The target, a SnoaL-like protein from Camelimonas: MQQQAHLPAEAARRLATQYIALWNEADATRRQALATELFTRGAAYLDPMMAGEGPDGISGMVGAAQQQFAGLSFNLRGEPEATGDCVRFSWSLGPAGGASVAAGTDFARVDGGRFSNVTGFIDQKPGDPPPAS

The starting binder, a nanobody: EVQLVESGGGLVQPGGSLRLSCAASDYIFDDYVIGWYRQAPGKGREFVAAILEGDYTYYADSVKGRFTISRDNSKNTVYLQMNSLRAEDTAVYYCAAFKLFSIGKAYWGQGTQVTVSS

Folding the sequences together gives this model.
Amino acid sequence: MQQQAHLPAEAARRLATQYIALWNEADATRRQALATELFTRGAAYLDPMMAGEGPDGISGMVGAAQQQFAGLSFNLRGEPEATGDCVRFSWSLGPAGGASVAAGTDFARVDGGRFSNVTGFIDQKPGDPPPAS
Amino acid sequence: EVQLVESGGGLVQPGGSLRLSCAASDYIFDDYVIGWYRQAPGKGREFVAAILEGDYTYYADSVKGRFTISRDNSKNTVYLQMNSLRAEDTAVYYCAAFKLFSIGKAYWGQGTQVTVSS
């Protein structure tokens, strides 16, 4: 079997951290700048609720969704992990200092140090108990 | 389609209390986050408090310890008990219902005015 080079753990953590910052950024100008740094020009984002294309489309999608998350913050949950050029990372959504109200796991493909594809899945819906920490 | 109607606003002195009500036209408690938001003149709408399935509640830092959100499923109504009111709490208060992580419409009430003044 051929071995495949993996992204360094530091790169996976950096990208996932930048991604979380994007979802927490309410200022449209700063959010757009974050999206441009994080995503390739042709990047695709998909989750059960929304889709977005390119940095502009993804920034706009995040901005449109943020009212639903008012009073809540996204945080990394556990450590991001890389296999080849793919990153898996989990997150939680909750009030500062409080229990999560939602949680999920995203799978991202990396191209040239940026996300070219992100697909998200929900691990905890509102009303469910939080995932084990 | 869900319709939300707020009531209970009014004029109150600093340190006083008010209880806002949000009556829903249909079942809102199994799948919705129901929350209170407020908008002062010339400012954007800001989050105040929310309640989810299982009676999980959360609050903006500015109101934590002073405001309490609750619900009465038999009346399809969500309440906001506002204690220790301050001038900076003056705003139009809106009730809203929506689902997290779902393609769906947010429902908003018409708003009720709360004025905290001497």

Residues are numbered sequentially along each chain, not by an antibody scheme. All structures and outcomes described here come from computational prediction of the interface, not from measurement.

The site on the target combines a helical stretch carrying Gln67, Gln68 and Phe69, strand residues such as Leu93, Val101 and Ala102, and loops bearing Met49, Ala70 to Leu72, Pro95 and Pro126. At the start, the binder's CDR3 lies against the helix and nearby nonpolar side chains, CDR2 meets the loops and the target's Val101, and framework residues Phe47 and Trp108 touch the target's Ala70 and Gln67, respectively.

The mutation L100S sharply lowers the predicted affinity of the starting binder. Leu100, in CDR3, rests against the target's Gln68, Phe69 and Pro126, whereas with serine the complex cannot be modelled reliably. A small polar side chain probably leaves this largely nonpolar surface uncovered.

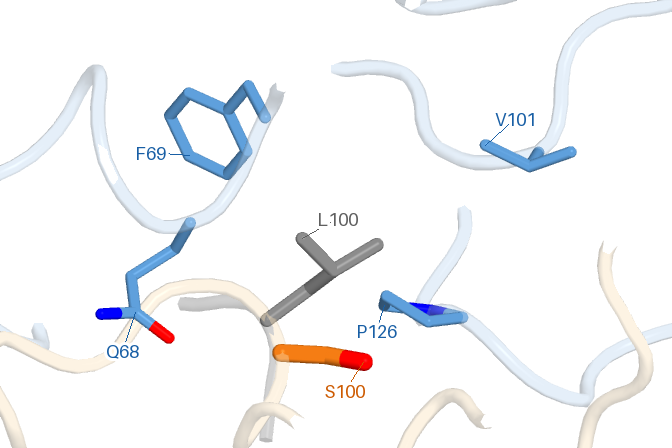
L100S beside the target's Gln68, Phe69 and Pro126, with the old side chain gray, the new one orange and target residues blue. Dashes in these pictures mark polar contacts in a single prediction; the text counts only contacts that most of the models share.

The Y56M/F98D form is predicted to grip the target less tightly than the starting binder. Tyr56, in CDR2, touches the target's Ala99 and Val101 and hydrogen-bonds to the Ala99 backbone; methionine, lacking a hydroxyl, keeps only the Val101 contact. In CDR3, Asp98 still meets the target's Gln68, but without a broad aromatic face. Either loss could be responsible.

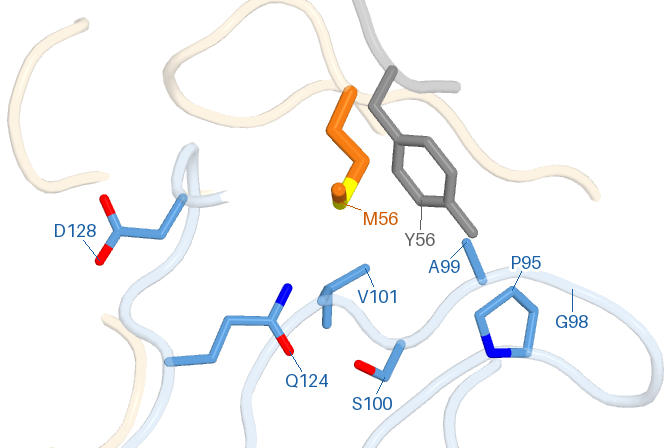
Y56M near the target's Pro95, Ala99 and Val101.

Set against the starting binder, the F98Y/I103P variant is a stronger predicted binder. Tyr98 keeps a ring against the target's Gln68, and Pro103 grazes that residue, where isoleucine had no lasting contact. The binder's Tyr37 gains the target's Ala70, while its Leu52 loses Pro126. Proline may stiffen CDR3 usefully, though the mutations are not separated here. Both are carried forward.

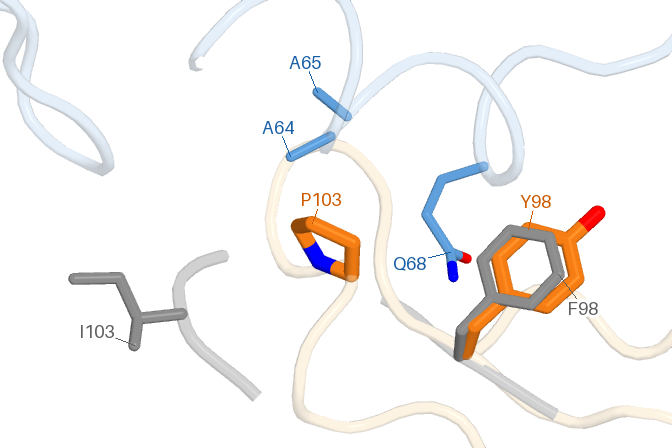
F98Y/I103P near the target's Ala64, Ala65 and Gln68, with the old binder laid onto the new pose.

Introduced into this new best design, Y58F/Y98H severely compromises the computed affinity. Tyr58, in CDR2, had covered the target's Gly71, Leu72 and Pro95, and Tyr98 its Gln68. The variant has no dependable pose, so it is unclear whether the missing hydroxyl at 58 or the smaller, more polar ring at 98 matters more.

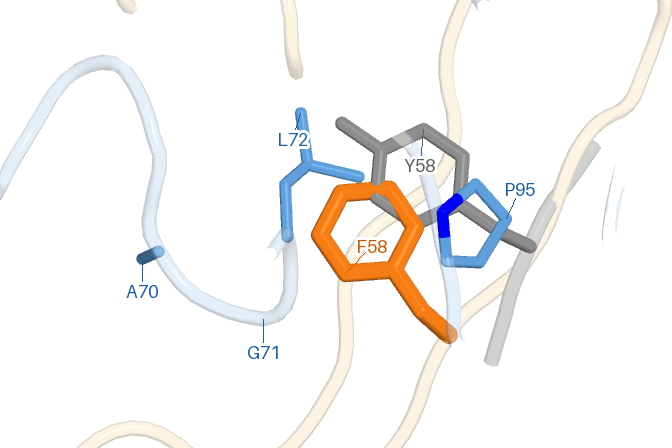
Y58F beside the target's Ala70, Gly71, Leu72 and Pro95.

With A106I, the binder is expected to bind more readily. Ala106, in CDR3, has no sustained contact, but isoleucine reaches the target's Gln67 and Gln68. The backbone of the binder's Lys99 also gains a hydrogen bond to Gln68, and its Phe101 picks up the target's Pro126. The larger, branched side chain plausibly covers the glutamines' methylene groups and helps seat the loop. It joins the best design so far.

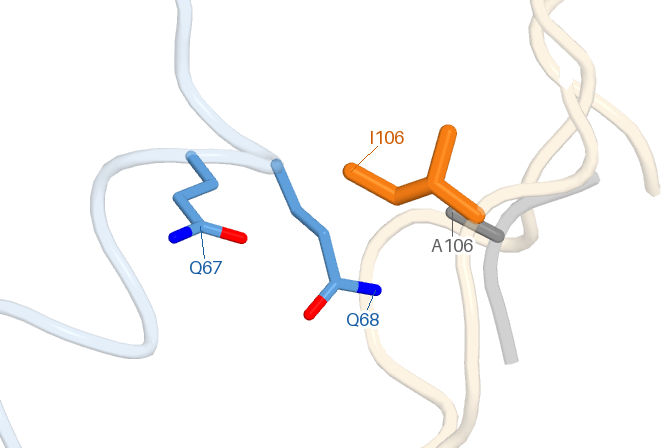
A106I beside the target's Gln67 and Gln68.

The pair Y98S/S102D lowers the predicted affinity relative to the best design so far. Ser98 only brushes the target's Gln68, against which tyrosine lay. Asp102, also in CDR3, preserves the backbone hydrogen bond that serine made to Gln68. The lost ring is the more visible explanation, although a cost from aspartate cannot be excluded.

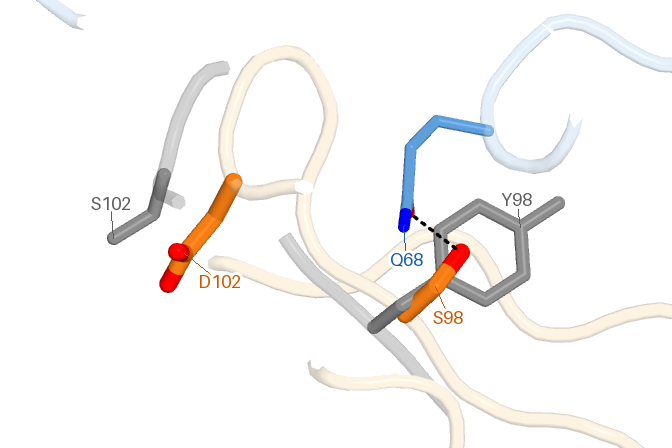
Y98S/S102D around the target's Gln68.

The Y56R/Y58E form has a far looser modelled grip. Together the binder's two tyrosines cover the target's Gly71, Leu72, Pro95, Ala99 and Val101, and without them no reliable arrangement emerges. Flexible, charged side chains seem poor substitutes for rings on this uncharged surface.

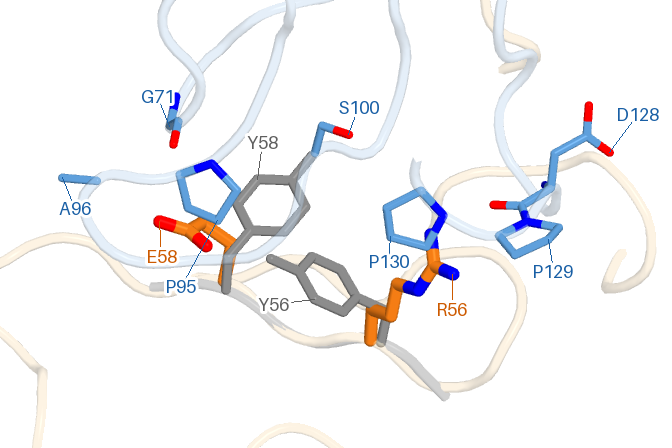
Y56R/Y58E near the target's Gly71, Pro95 and Asp128, with the variant laid onto the earlier design's pose.

Compared with the best design so far, E53Y/F101K is a much weaker predicted binder. Glu53, in CDR2, only skims the target's Gly127, but Phe101, in CDR3, nestles among the target's Met49, Phe69, Leu93, Ala102, Ile122 and Pro126. The variant cannot be placed with confidence. Burying a charge in that hydrophobic pocket is the likelier difficulty.

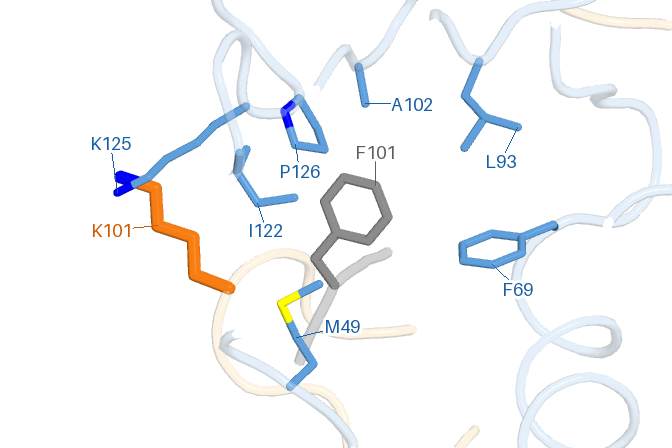
F101K among the target's Met49, Phe69, Leu93 and Ile122, with the variant laid onto the earlier design's pose.

Introducing Y98R/L100F leaves the computed affinity greatly reduced. Phe100 keeps leucine's contacts with the target's Phe69, Leu72 and Pro126 and adds its Leu93, Val101 and Ala102, while Arg98 still meets Gln68. However, the binder's Lys99 loses its backbone hydrogen bond to Gln68, and its Ile106 leaves both glutamines. Either mutation may displace CDR3 from the helix, a cost that wider contact at 100 does not appear to repay.

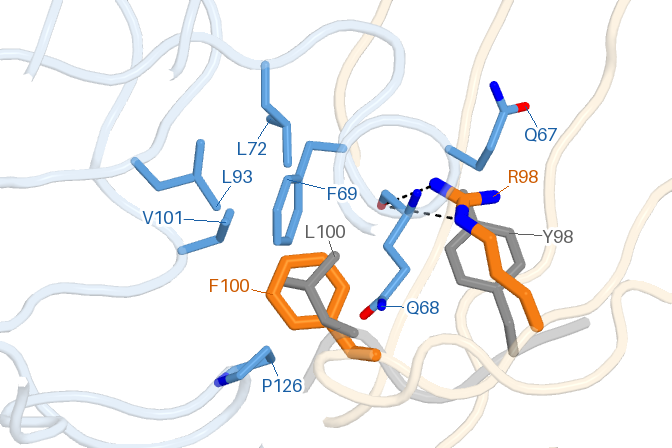
Y98R/L100F near the target's Gln68, Phe69, Leu72 and Leu93.

Carrying F29S/I34M, the binder is predicted to bind about as before. Neither CDR1 position has a persistent target contact before or after mutation, which may explain the tolerance. The pair is not retained.

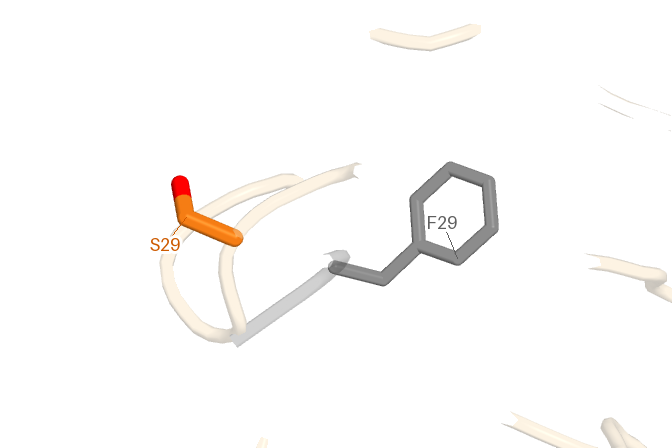
F29S, with no target residue close enough to be drawn.

The mutations Y98F/K99R keep the predicted affinity roughly unchanged. Phe98 lies against the target's Gln68 as tyrosine did, and Arg99 keeps both the positive charge and the backbone hydrogen bond to Gln68. The binder's Tyr37 trades the target's Ala70 for a hydrogen bond to the Gln67 backbone, and its Trp108 gains contact with Gln67. These conservative mutations seem to preserve what matters, but neither is adopted.

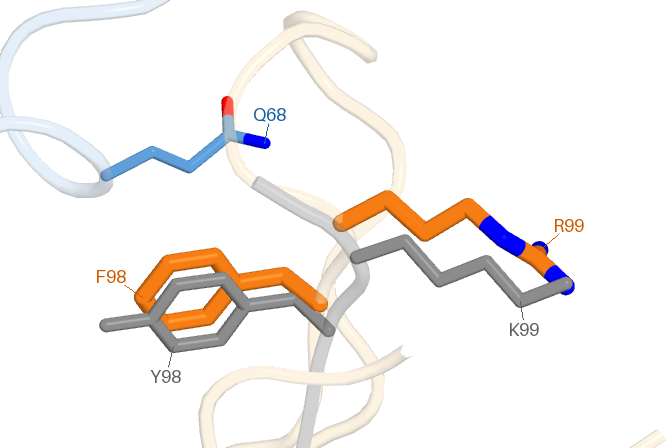
Y98F/K99R beside the target's Gln68.

The Y58F/I106T form is expected to hold the target far less tightly. Phe58 retains tyrosine's contacts with the target's Gly71, Leu72 and Pro95, but the smaller, polar Thr106 leaves Gln68 and scarcely reaches Gln67. The binder's Lys99 bond to Gln68 and Phe101 contact with Pro126, both gained with A106I, disappear; new Gln68 interactions from its Tyr98 and Leu100 do not compensate. This suggests a cost at 106, although both designs containing Y58F fare badly, so the hydroxyl may matter too.

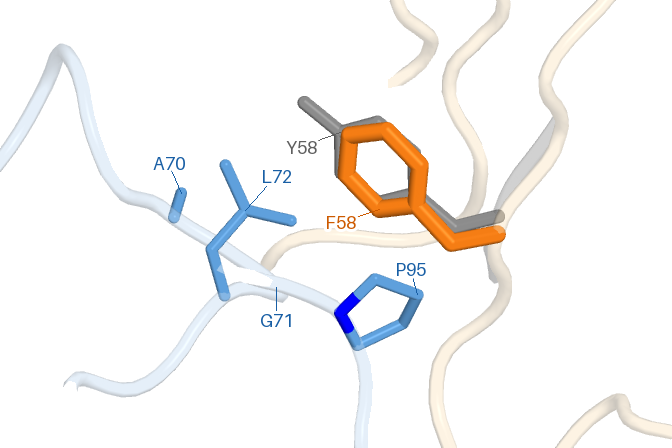
Y58F against the target's Gly71, Leu72 and Pro95.

The Y56E/Y58R variant, set against the best design so far, is a far weaker binder in the model. The tyrosines' contacts, including the hydrogen bond from Tyr56 to the target's Ala99 backbone, give way to an uncertain pose. The charges are the reverse of those in Y56R/Y58E, suggesting that the trouble is losing the rings or adding charge at all, whatever its orientation.

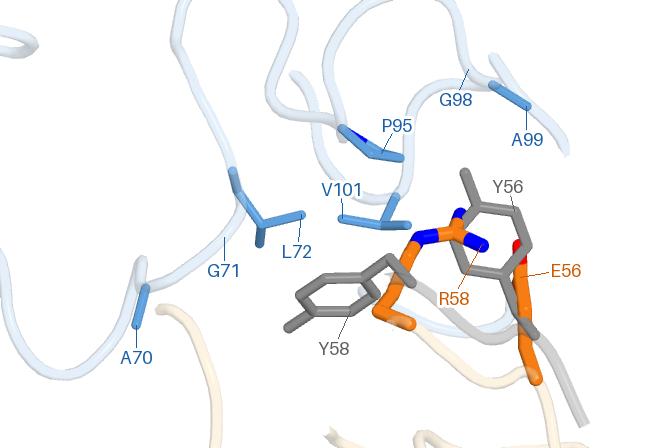
Y56E/Y58R near the target's Leu72, Pro95, Ala99 and Val101.

Once L52I/Y98R is introduced, the predicted affinity is heavily compromised. Ile52, in CDR2, keeps leucine's contact with the target's Val101 and adds Pro126. Arg98 stays on the target's Gln68, but the binder's Lys99 and Ile106 again lose their interactions with that residue. The recurrence points toward arginine at 98 as the disturbance, though it is never tested alone.

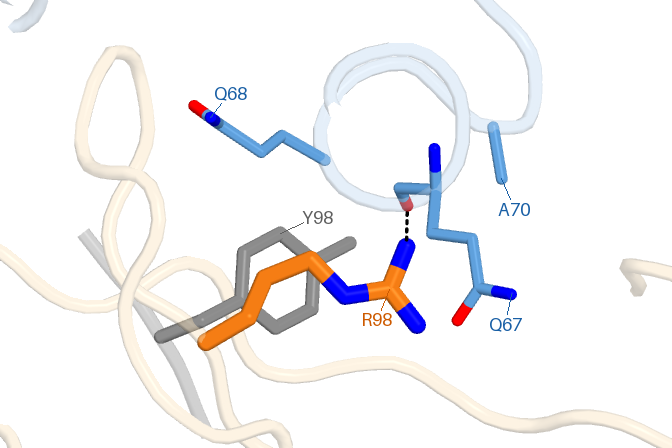
Y98R near the target's Gln67, Gln68 and Ala70.

With F101K alone, the binder is predicted to bind much less readily. Removing the ring from the pocket formed by the target's Met49, Phe69, Leu93 and Ile122 again leaves no trustworthy pose. This mutation is therefore sufficient for a large loss without E53Y, presumably because lysine fills the pocket poorly and its charge is costly to bury.

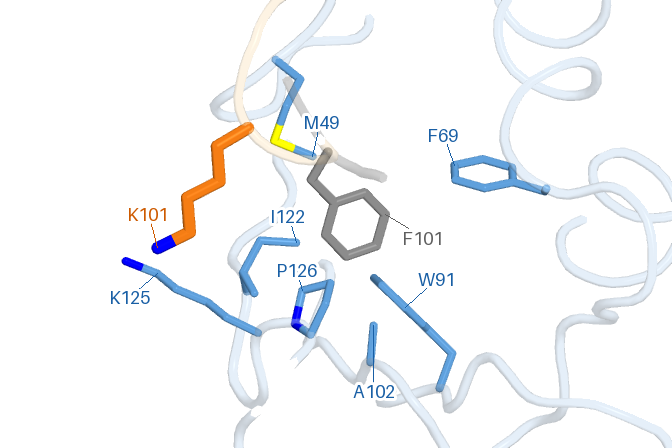
F101K among the target's Met49, Phe69, Trp91 and Ile122, with the variant laid onto the earlier design's pose.

On its own, Y98F leaves the computed affinity essentially unchanged. Either ring rests on the target's Gln68; elsewhere, the binder's Pro103 gains the target's Ala65 and its Tyr37 loses Ala70. The hydroxyl thus appears dispensable, hinting that proline contributed more to the earlier F98Y/I103P gain. Tyr98 stays.

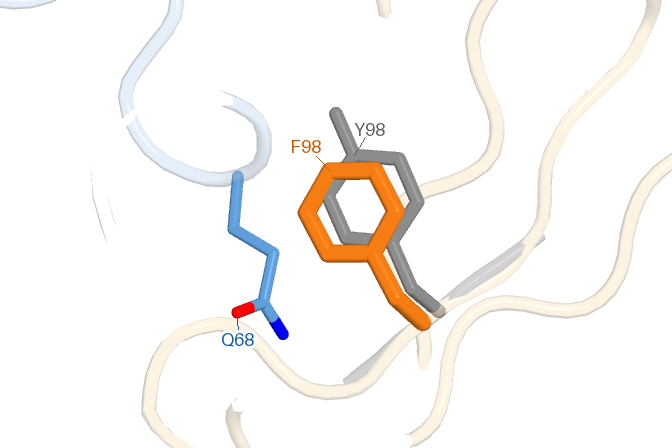
Y98F beside the target's Gln68.

The F29S/S102E form is predicted to grip the target more tightly. Ser29 remains out of steady contact, and Glu102 keeps serine's backbone hydrogen bond to the target's Gln68. The binder's Glu53 now touches the target's Pro126 and hydrogen-bonds to the Gly127 backbone, while its Phe101 shifts from Pro126 to Lys125. Since F29S made little difference alongside I34M, glutamate may be the contributor, but the mutated residues' own contacts do not explain the gain. Both mutations are carried forward.

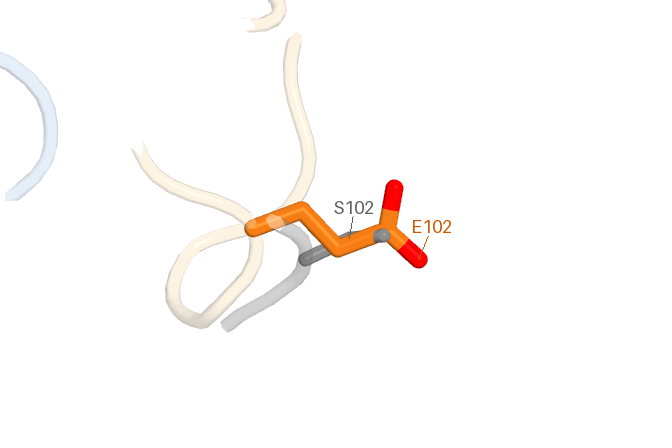
S102E, with no target residue close enough to be drawn.

Set against that design, the L52V/P103I variant is a stronger predicted binder. The shorter Val52 gives up the target's Val101 but keeps Pro126. Pro103 by now touches the target's Met49 and Met50; isoleucine keeps these and adds Ala65, and the backbone of the binder's Leu100 gains a hydrogen bond to Gln68. Position 103 thus regains its original residue, which may suit the loop now that it lies against the methionines, although L52V could share the credit. Both are kept.

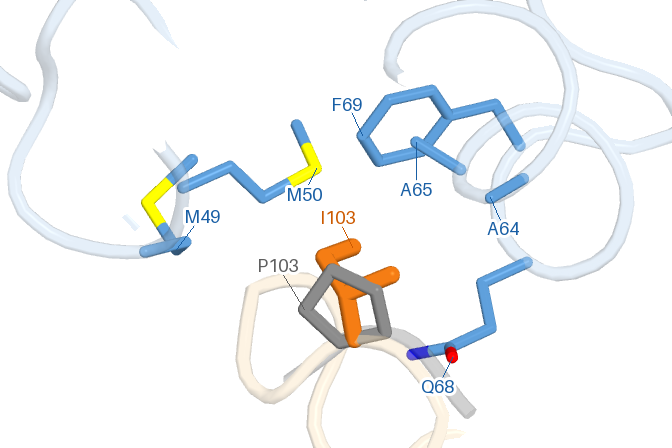
P103I near the target's Met49, Met50, Ala65 and Gln68.

The best design overall carries F29S/L52V/F98Y/S102E/A106I. It is predicted to bind far more strongly than the starting nanobody, with a confidently modelled interface.

Its sequence is: EVQLVESGGGLVQPGGSLRLSCAASDYISDDYVIGWYRQAPGKGREFVAAIVEGDYTYYADSVKGRFTISRDNSKNTVYLQMNSLRAEDTAVYYCAAYKLFEIGKIYWGQGTQVTVSS

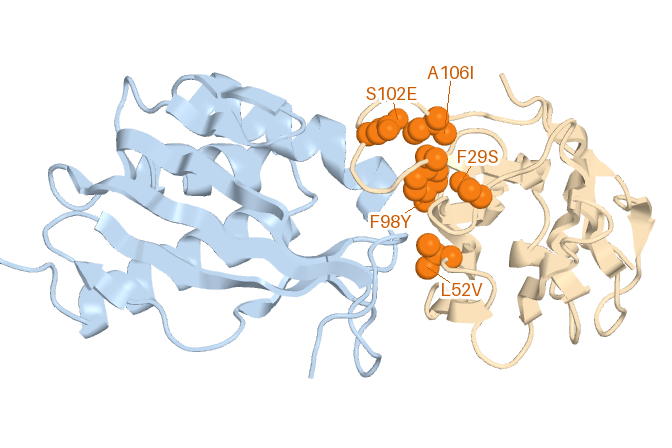
The final complex, with the target pale blue, the binder pale orange and side chains that differ from the start as orange spheres.

The predictions favor a binder whose CDR3 wraps the target's Gln68, hydrogen-bonding to it through the backbone at positions 99, 100, 102 and 104. Around that network they favor Phe101 in the hydrophobic pocket of the target's Met49, Phe69 and Ile122, Leu100 against its Phe69 and Pro126, tyrosine or phenylalanine at 98, and a bulky aliphatic side chain, here Ile106, over the target's glutamines. With less certainty, since they arrive in pairs, they favor Glu102, Ile103 and Val52. In CDR2, they favor keeping tyrosines at 56 and 58 over the target's Leu72, Pro95, Ala99 and Val101.

The predictions argue most directly against lysine at 101 and serine at 100 of the binder. Paired mutations also caution against charges at 56 and 58, replacing the six-membered ring at 98, and threonine at 106. Extra contacts appear to be of little value when they come with CDR3 loosening from the target's helix.